Q: The target is a DUF952 domain-containing protein from Alphaproteobacteria.

Target sequence: MPLIFKIESESVWREAVATGWYAGADVDRSDGFVHFSTAQQITETAQRHFRGRAGLLAVAFEASDFGDRLVWEPSRGGALFPHLYPAAEGARIGLDPTRALWTMELPLGSDGVPIIPDRILAC

Starting minibinder: MELEIVSKRRAEIEGYYVRYVIGRTEEGLVFFAELYDAETGELVERDEAPFRDYEEFKRHRKEIVRRFRERIAELRR

Structure prediction before any mutation:
Amino acid sequence: MPLIFKIESESVWREAVATGWYAGADVDRSDGFVHFSTAQQITETAQRHFRGRAGLLAVAFEASDFGDRLVWEPSRGGALFPHLYPAAEGARIGLDPTRALWTMELPLGSDGVPIIPDRILAC
Amino acid sequence: MELEIVSKRRAEIEGYYVRYVIGRTEEGLVFFAELYDAETGELVERDEAPFRDYEEFKRHRKEIVRRFRERIAELRR
Repeated sequence: MPLIFKIESESVWREAVATGWYAGADVDRSDGFVHFSTAQQITETAQRHFRGRAGLLAVAFEASDFGDRLVWEPSRGGALFPHLYPAAEGARIGLDPTRALWTMELPLGSDGVPIIPDRILAC
Repeated sequence: MELEIVSKRRAEIEGYYVRYVIGRTEEGLVFFAELYDAETGELVERDEAPFRDYEEFKRHRKEIVRRFRERIAELRR
């Protein structure tokens, strides 16, 4: 199973670790599931949605650790993206941050786009 | 025509469960949702909608959940 990644603010992630629950980004809560990217998707995700944003982490997860809550669904452009749903309709979205395998800082490039480290791209 | 299953998931809803399926046909993507009685396992209601983009998919899912909740409320009267 591939690794999957969440780009998130370091401060938001730190708070999630401290409280024991990561409740997703605003778009995740609006959509009703946590959005992730694969290694092949994360560069475009950073370019489209995170341009100009400093203080970001990529948080790595093992897709199989989420069981049937993780679903690969068509998204922008028709490609399959990993989405993490709650088990019950209407339940809060999110995840236990102790499921994270590791994190990596995403520094801004000279063009204002967060740089994806080679370690992530190789996954 | 054949239906290729692209993804599926299951979620609890008020003593029932919903099975969501996305399939691919020669004409495009189709979203199915099936409401089951959790105790008997019997199909209560099925809905389907083709979709072409992500916004249509999200809209269809939310609307179907709303309708299934209404159906459950009717069954419980």

A: All structures and binding outcomes here are computed predictions, not measurements.

Q: In the first trial, do the binder mutations D53E and K58I give the target a stronger partner?

A: Yes, a stronger one is predicted, and it becomes the current lead. In the binder's helix, K58 forms a salt bridge with target D31. Isoleucine gives that up but lies against both D31 and F33, while binder Y54 gains a hydrogen bond to D31 and leaves target H83. A greasy side chain plausibly suits the F33 ring, though D53E, in a loop without steady target contact, may contribute.

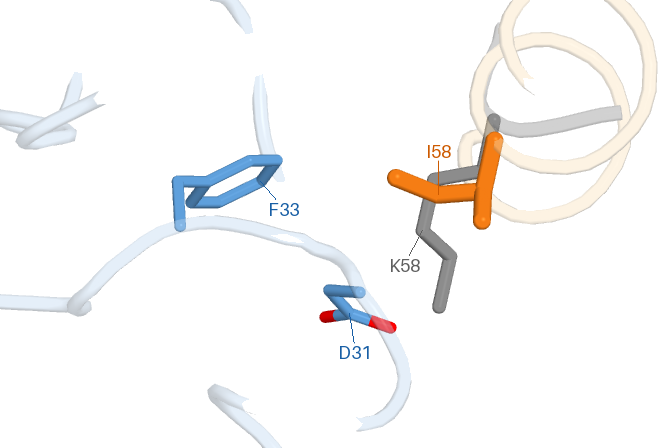
K58I beside target D31 and F33, with the old side chain gray, the new one orange and target residues blue. Only one of the repeated predictions is pictured each time, with dashes for its possible hydrogen bonds; the discussion ignores those that don't recur across predictions.

Q: Is it correct that A11L outperforms the current lead?

A: Incorrect; it is predicted to underperform badly. A11, on the first strand, nestles against target E89, and with leucine no reliable complex emerges. There is probably too little room for the larger side chain.

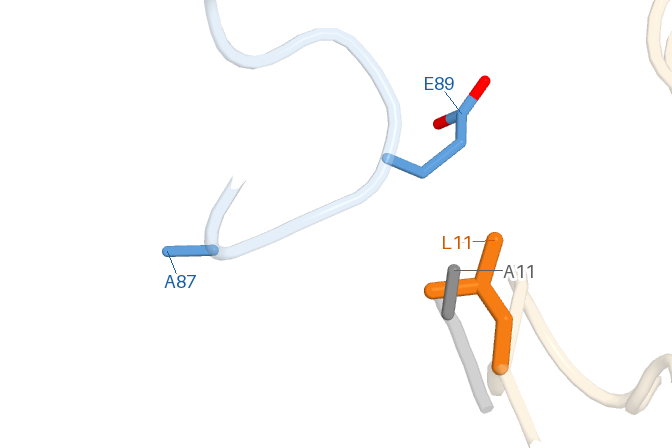
A11L with target A87 and E89.

Q: Do Y20A and G23A, on the second strand, make the binder stickier?

A: No, less sticky in the prediction. Y20 rests against target E89 and hydrogen-bonds to it; alanine does neither. That loss is the likely cause, although G23A, with no lasting target contact before or after, could affect the fold.

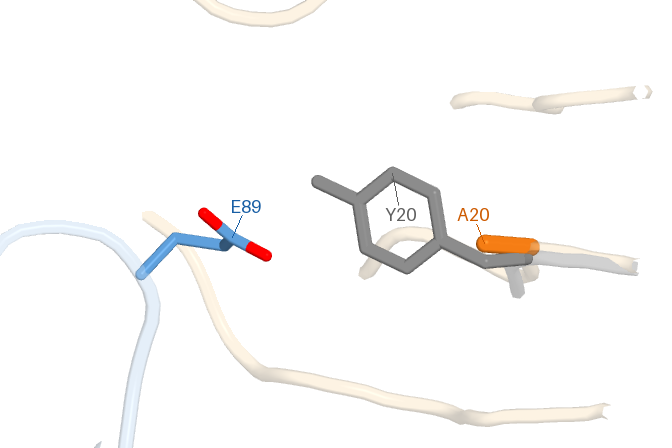
Y20A with target E89.

Q: Do Y20H and R69Y sacrifice binding strength?

A: Yes, predicted strength falls sharply, and the binder has no dependable placement. Both original residues hydrogen-bond to target E89, the helix residue R69 through E89's backbone. The shorter replacements may not reach, but their effects cannot be separated.

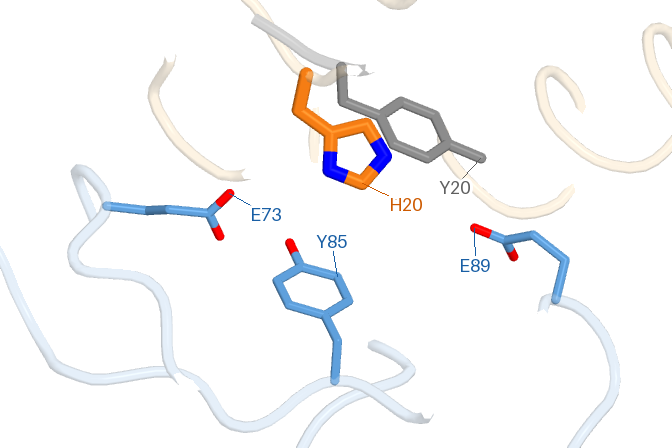
Y20H laid onto the earlier design's pose, with target E73, Y85 and E89.

Q: Where does the variant with I22Q and R69K stand against the current lead?

A: Far behind in predicted binding, with its docking uncertain. I22, on the second strand, covers target E73 and P74, and polar glutamine may suit the proline ring poorly. Lysine keeps R69's charge but may miss its hydrogen bond to the target backbone.

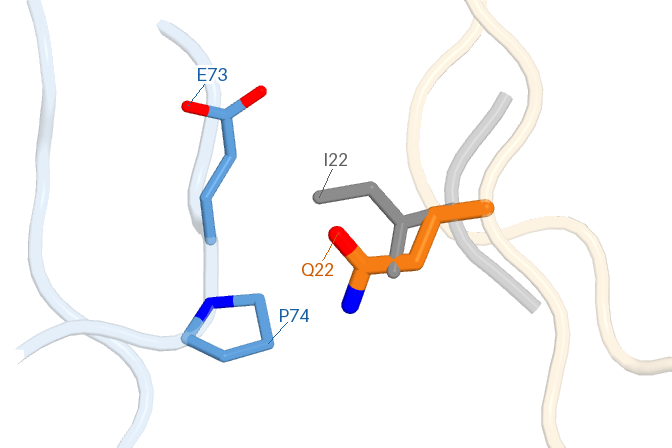
I22Q laid onto the earlier design's pose, with target E73 and P74.

Q: Claim: V65K makes a better binder than the current lead. Agree or disagree?

A: Disagree; it is predicted to bind worse. V65, in the helix, sits against target E89. Lysine only grazes that glutamate despite its opposite charge, and binder R9 loses its salt bridge to E89. A compact nonpolar residue seems to support this arrangement better.

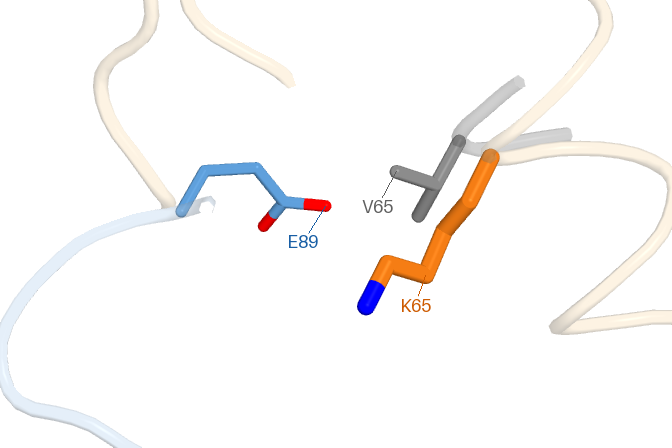
V65K with target E89.

Q: Do R9L and A11G give the target a stronger partner?

A: No, a far weaker one is predicted, with no trustworthy binding position. R9, on the first strand, lies along target V71 and Y85 and pairs with E89. Leucine cannot form that salt bridge, while glycine removes A11's methyl group from E89 and may loosen the strand.

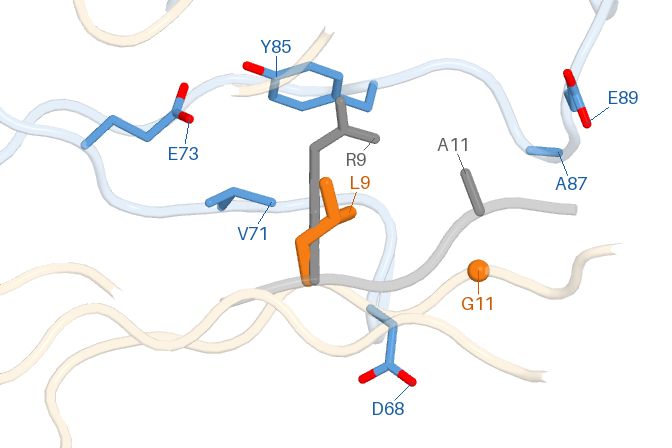
R9L and A11G with target D68, V71, E73, Y85, A87 and E89.

Q: Is it correct that S7L with I13K outperforms the current lead?

A: Incorrect; predicted performance is much poorer, and the complex is unresolved. On the first strand, S7 only brushes target V71, W72 and E73, while I13 leans on E89. Leucine may crowd the interface, or lysine may replace a useful nonpolar surface.

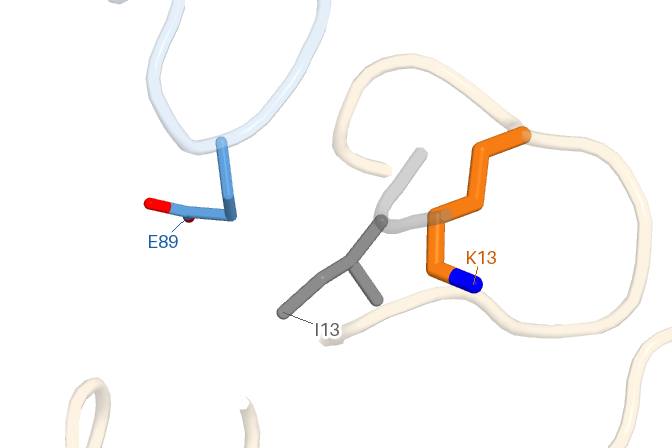
I13K laid onto the earlier design's pose, with target E89.

Q: Does K62P make the binder stickier?

A: No, far less sticky in the model. K62 hydrogen-bonds to the backbone of target S30, whereas proline makes no lasting contact and probably distorts the helix. The interface shifts: binder A11, F31 and Y54 find new partners, but R9's salt bridge to target E89, Y54's bond to D31 and V6's contact with P74 disappear.

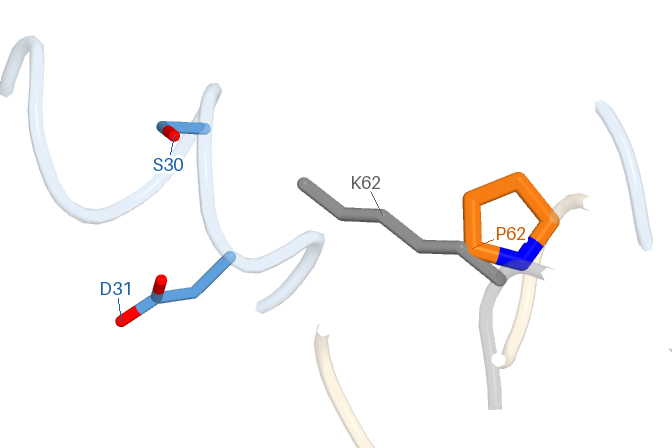
K62P with target S30 and D31.

Q: Do R9N and L29P sacrifice binding strength?

A: Yes, heavily in the prediction, which finds no convincing complex. Asparagine lacks R9's reach and charge for target E89. L29, on the third strand, touches target P74, and proline there could also disrupt the binder's sheet.

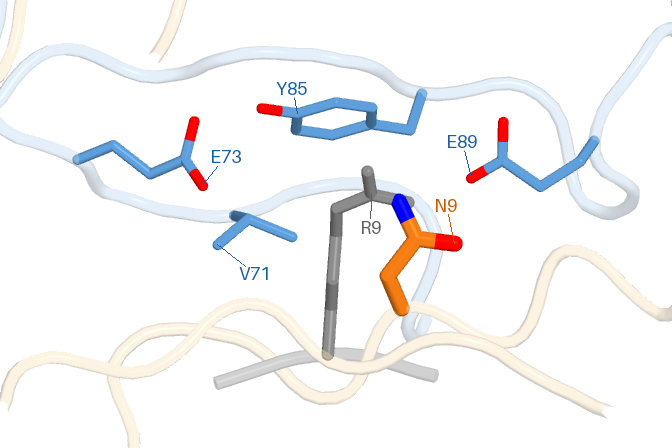
R9N laid onto the earlier design's pose, with target V71, E73, Y85 and E89.

Q: Where does D47Q stand against the current lead?

A: Ahead in predicted binding, so it becomes the current lead. Neither residue at this fourth-strand position touches the target consistently, so contacts do not explain the gain. Removing a negative charge might help against an acidic target surface.

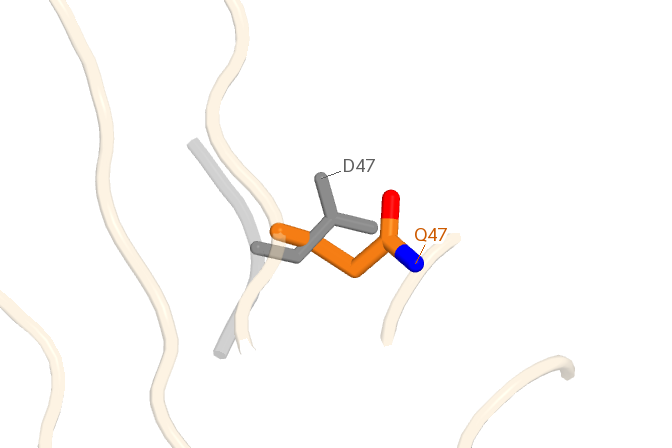
D47Q, with no target residue close enough to draw.

Q: Claim: R9Q with R61E makes a better binder. Agree or disagree?

A: Disagree; predicted binding is far worse, with no settled placement. R61, in the helix, hydrogen-bonds to the backbone of target D31 and rests on Y85. Glutamate cannot donate that bond and may repel D31, while glutamine lacks the charge R9 offers target E89.

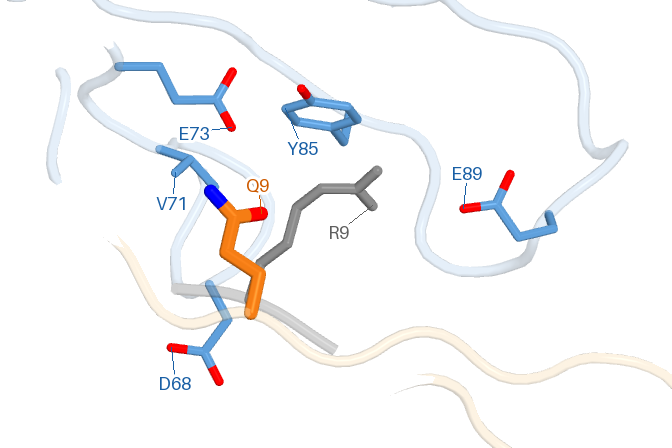
R9Q laid onto the earlier design's pose, with target D68, V71, E73, Y85 and E89.

Q: Do K8V and R61K give the target a stronger partner?

A: No, the predicted partner is weaker. K61 keeps arginine's contacts with target D31 and Y85 and adds F33. On the first strand, valine loses only K8's faint touch on target V71. These contacts do not readily explain the decline.

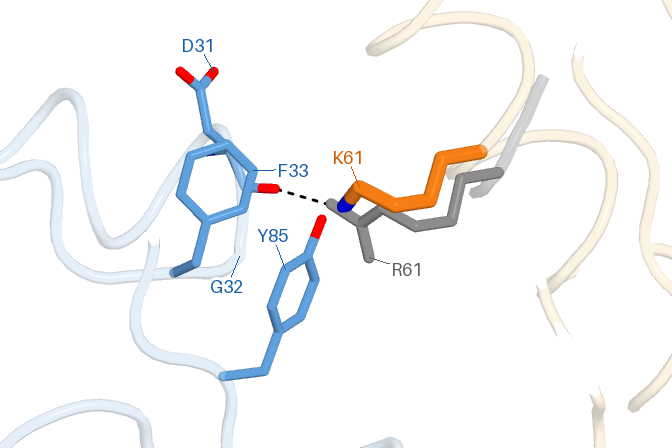
R61K with target D31, G32, F33 and Y85.

Q: Is it correct that F32I with Y54L outperforms the current lead?

A: Correct; it does in the prediction and becomes the current lead. Y54, in the helix, hydrogen-bonds to target D31 and touches F33, S75 and R76; leucine keeps only S75. Binder F57 now meets target E73, while binder E55 loses a salt bridge to R76. Position 32, on the third strand, has no steady target contact either way. The smaller residues may let the helix settle better, but neither can be credited alone.

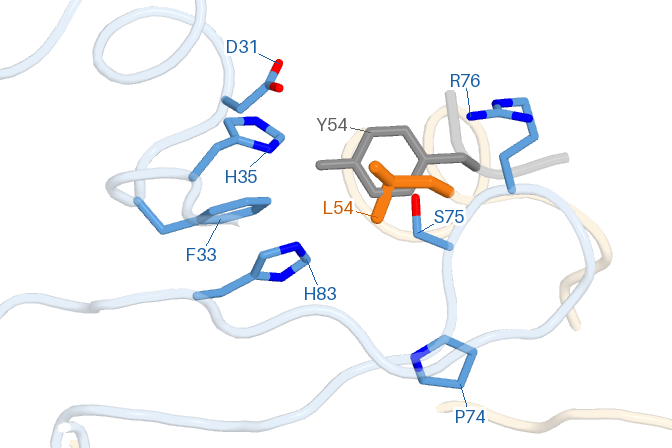
Y54L with target D31, F33, H35, P74, S75, R76 and H83.

Q: Does R69F make the binder stickier?

A: No, it is predicted to be much less sticky, without a credible bound position. Phenylalanine cannot make R69's hydrogen bond to the backbone of target E89. As a lone mutation, it suggests that arginine matters here, consistent with the tyrosine and lysine variants.

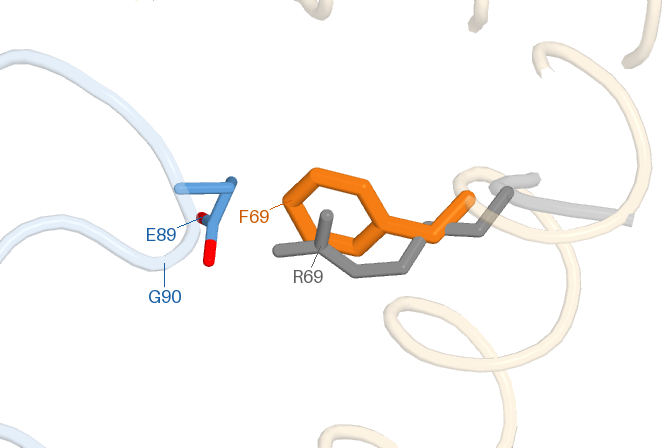
R69F laid onto the earlier design's pose, with target E89 and G90.

Q: Do E12D and K62E sacrifice binding strength?

A: Yes, the predicted loss is large and the docking doubtful. E12, on the first strand, pairs backbone to backbone with target A87 and E89 and touches A88. Aspartate could keep those bonds but favors strands less. K62E removes the donor to target S30 and puts a negative charge near D31.

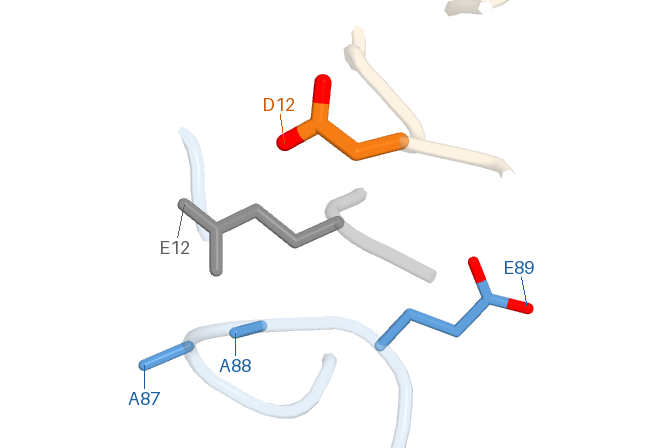
E12D with target A87, A88 and E89.

Q: Where does the variant with S7Q and R9K stand?

A: Far behind the current lead in the prediction, with no clear binding mode. Lysine keeps the charge but may not reproduce R9's fit among target V71, Y85 and E89. Glutamine could also crowd S7's spot beside the target strand. Both positions have changed only alongside other mutations, so the cause stays open.

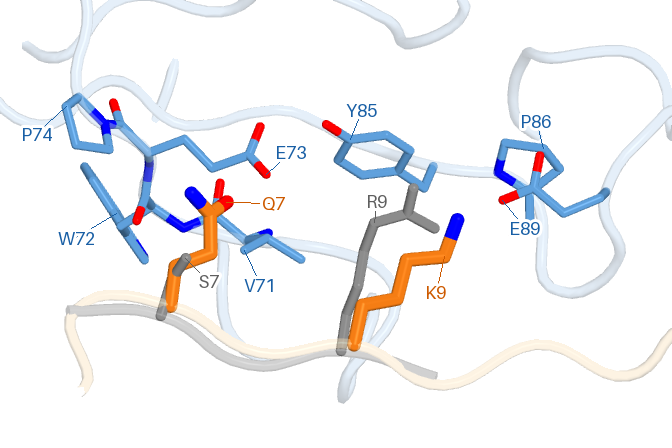
R9K and S7Q laid onto the earlier design's pose, with target V71, W72, E73, P74, Y85, P86 and E89.

Q: Claim: F57N makes a better binder. Agree or disagree?

A: Disagree; predicted binding is about equal, so the current lead stays. Asparagine loses this helix position's contact with target E73. Binder L54 gains target F33 while binder R61 leaves Y85, changes that may offset one another.

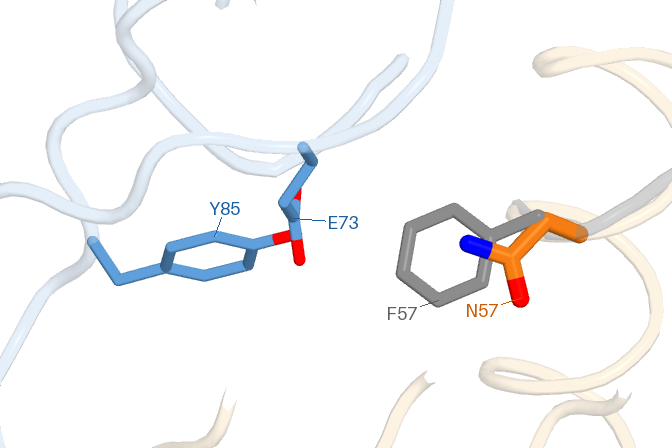
F57N with target E73 and Y85.

Q: Which design is best overall?

A: The one carrying F32I, D47Q, D53E, Y54L and K58I. It is predicted to bind far better than the start, with a confidently modelled interface.

Final sequence: MELEIVSKRRAEIEGYYVRYVIGRTEEGLVFIAELYDAETGELVERQEAPFRELEEFIRHRKEIVRRFRERIAELRR

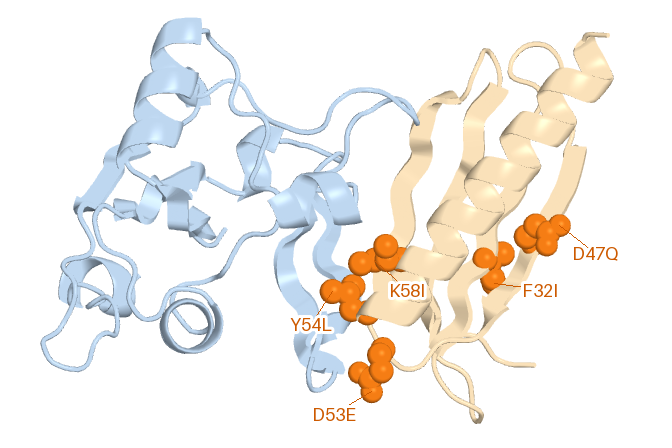
The final complex, with the target pale blue, the binder pale orange and side chains that differ from the start as orange spheres.

Q: What does this target want from a binder?

A: Above all, the predictions favor a close fit around target E89: binder R9 for the salt bridge, Y20 and R69 for hydrogen bonds, a small A11, nonpolar I13 and V65, and backbone pairing through E12. Lone mutations support A11, V65 and R69; the case for the others rests on contacts and paired mutations.

They also favor nonpolar V6, I22 and L29 over target P74, the donors R61 and K62 toward the backbone of target D31 and S30, and aliphatic I58 and L54 near target F33 and S75. Binder positions 54 and 57 need not be aromatic, and neutral glutamine is preferred to aspartate at 47.

They argue against bulk at binder position 11, lysine at 65, aromatic rings at 69 and proline within the helix, and more tentatively against replacing R9 or putting acids at 61 and 62.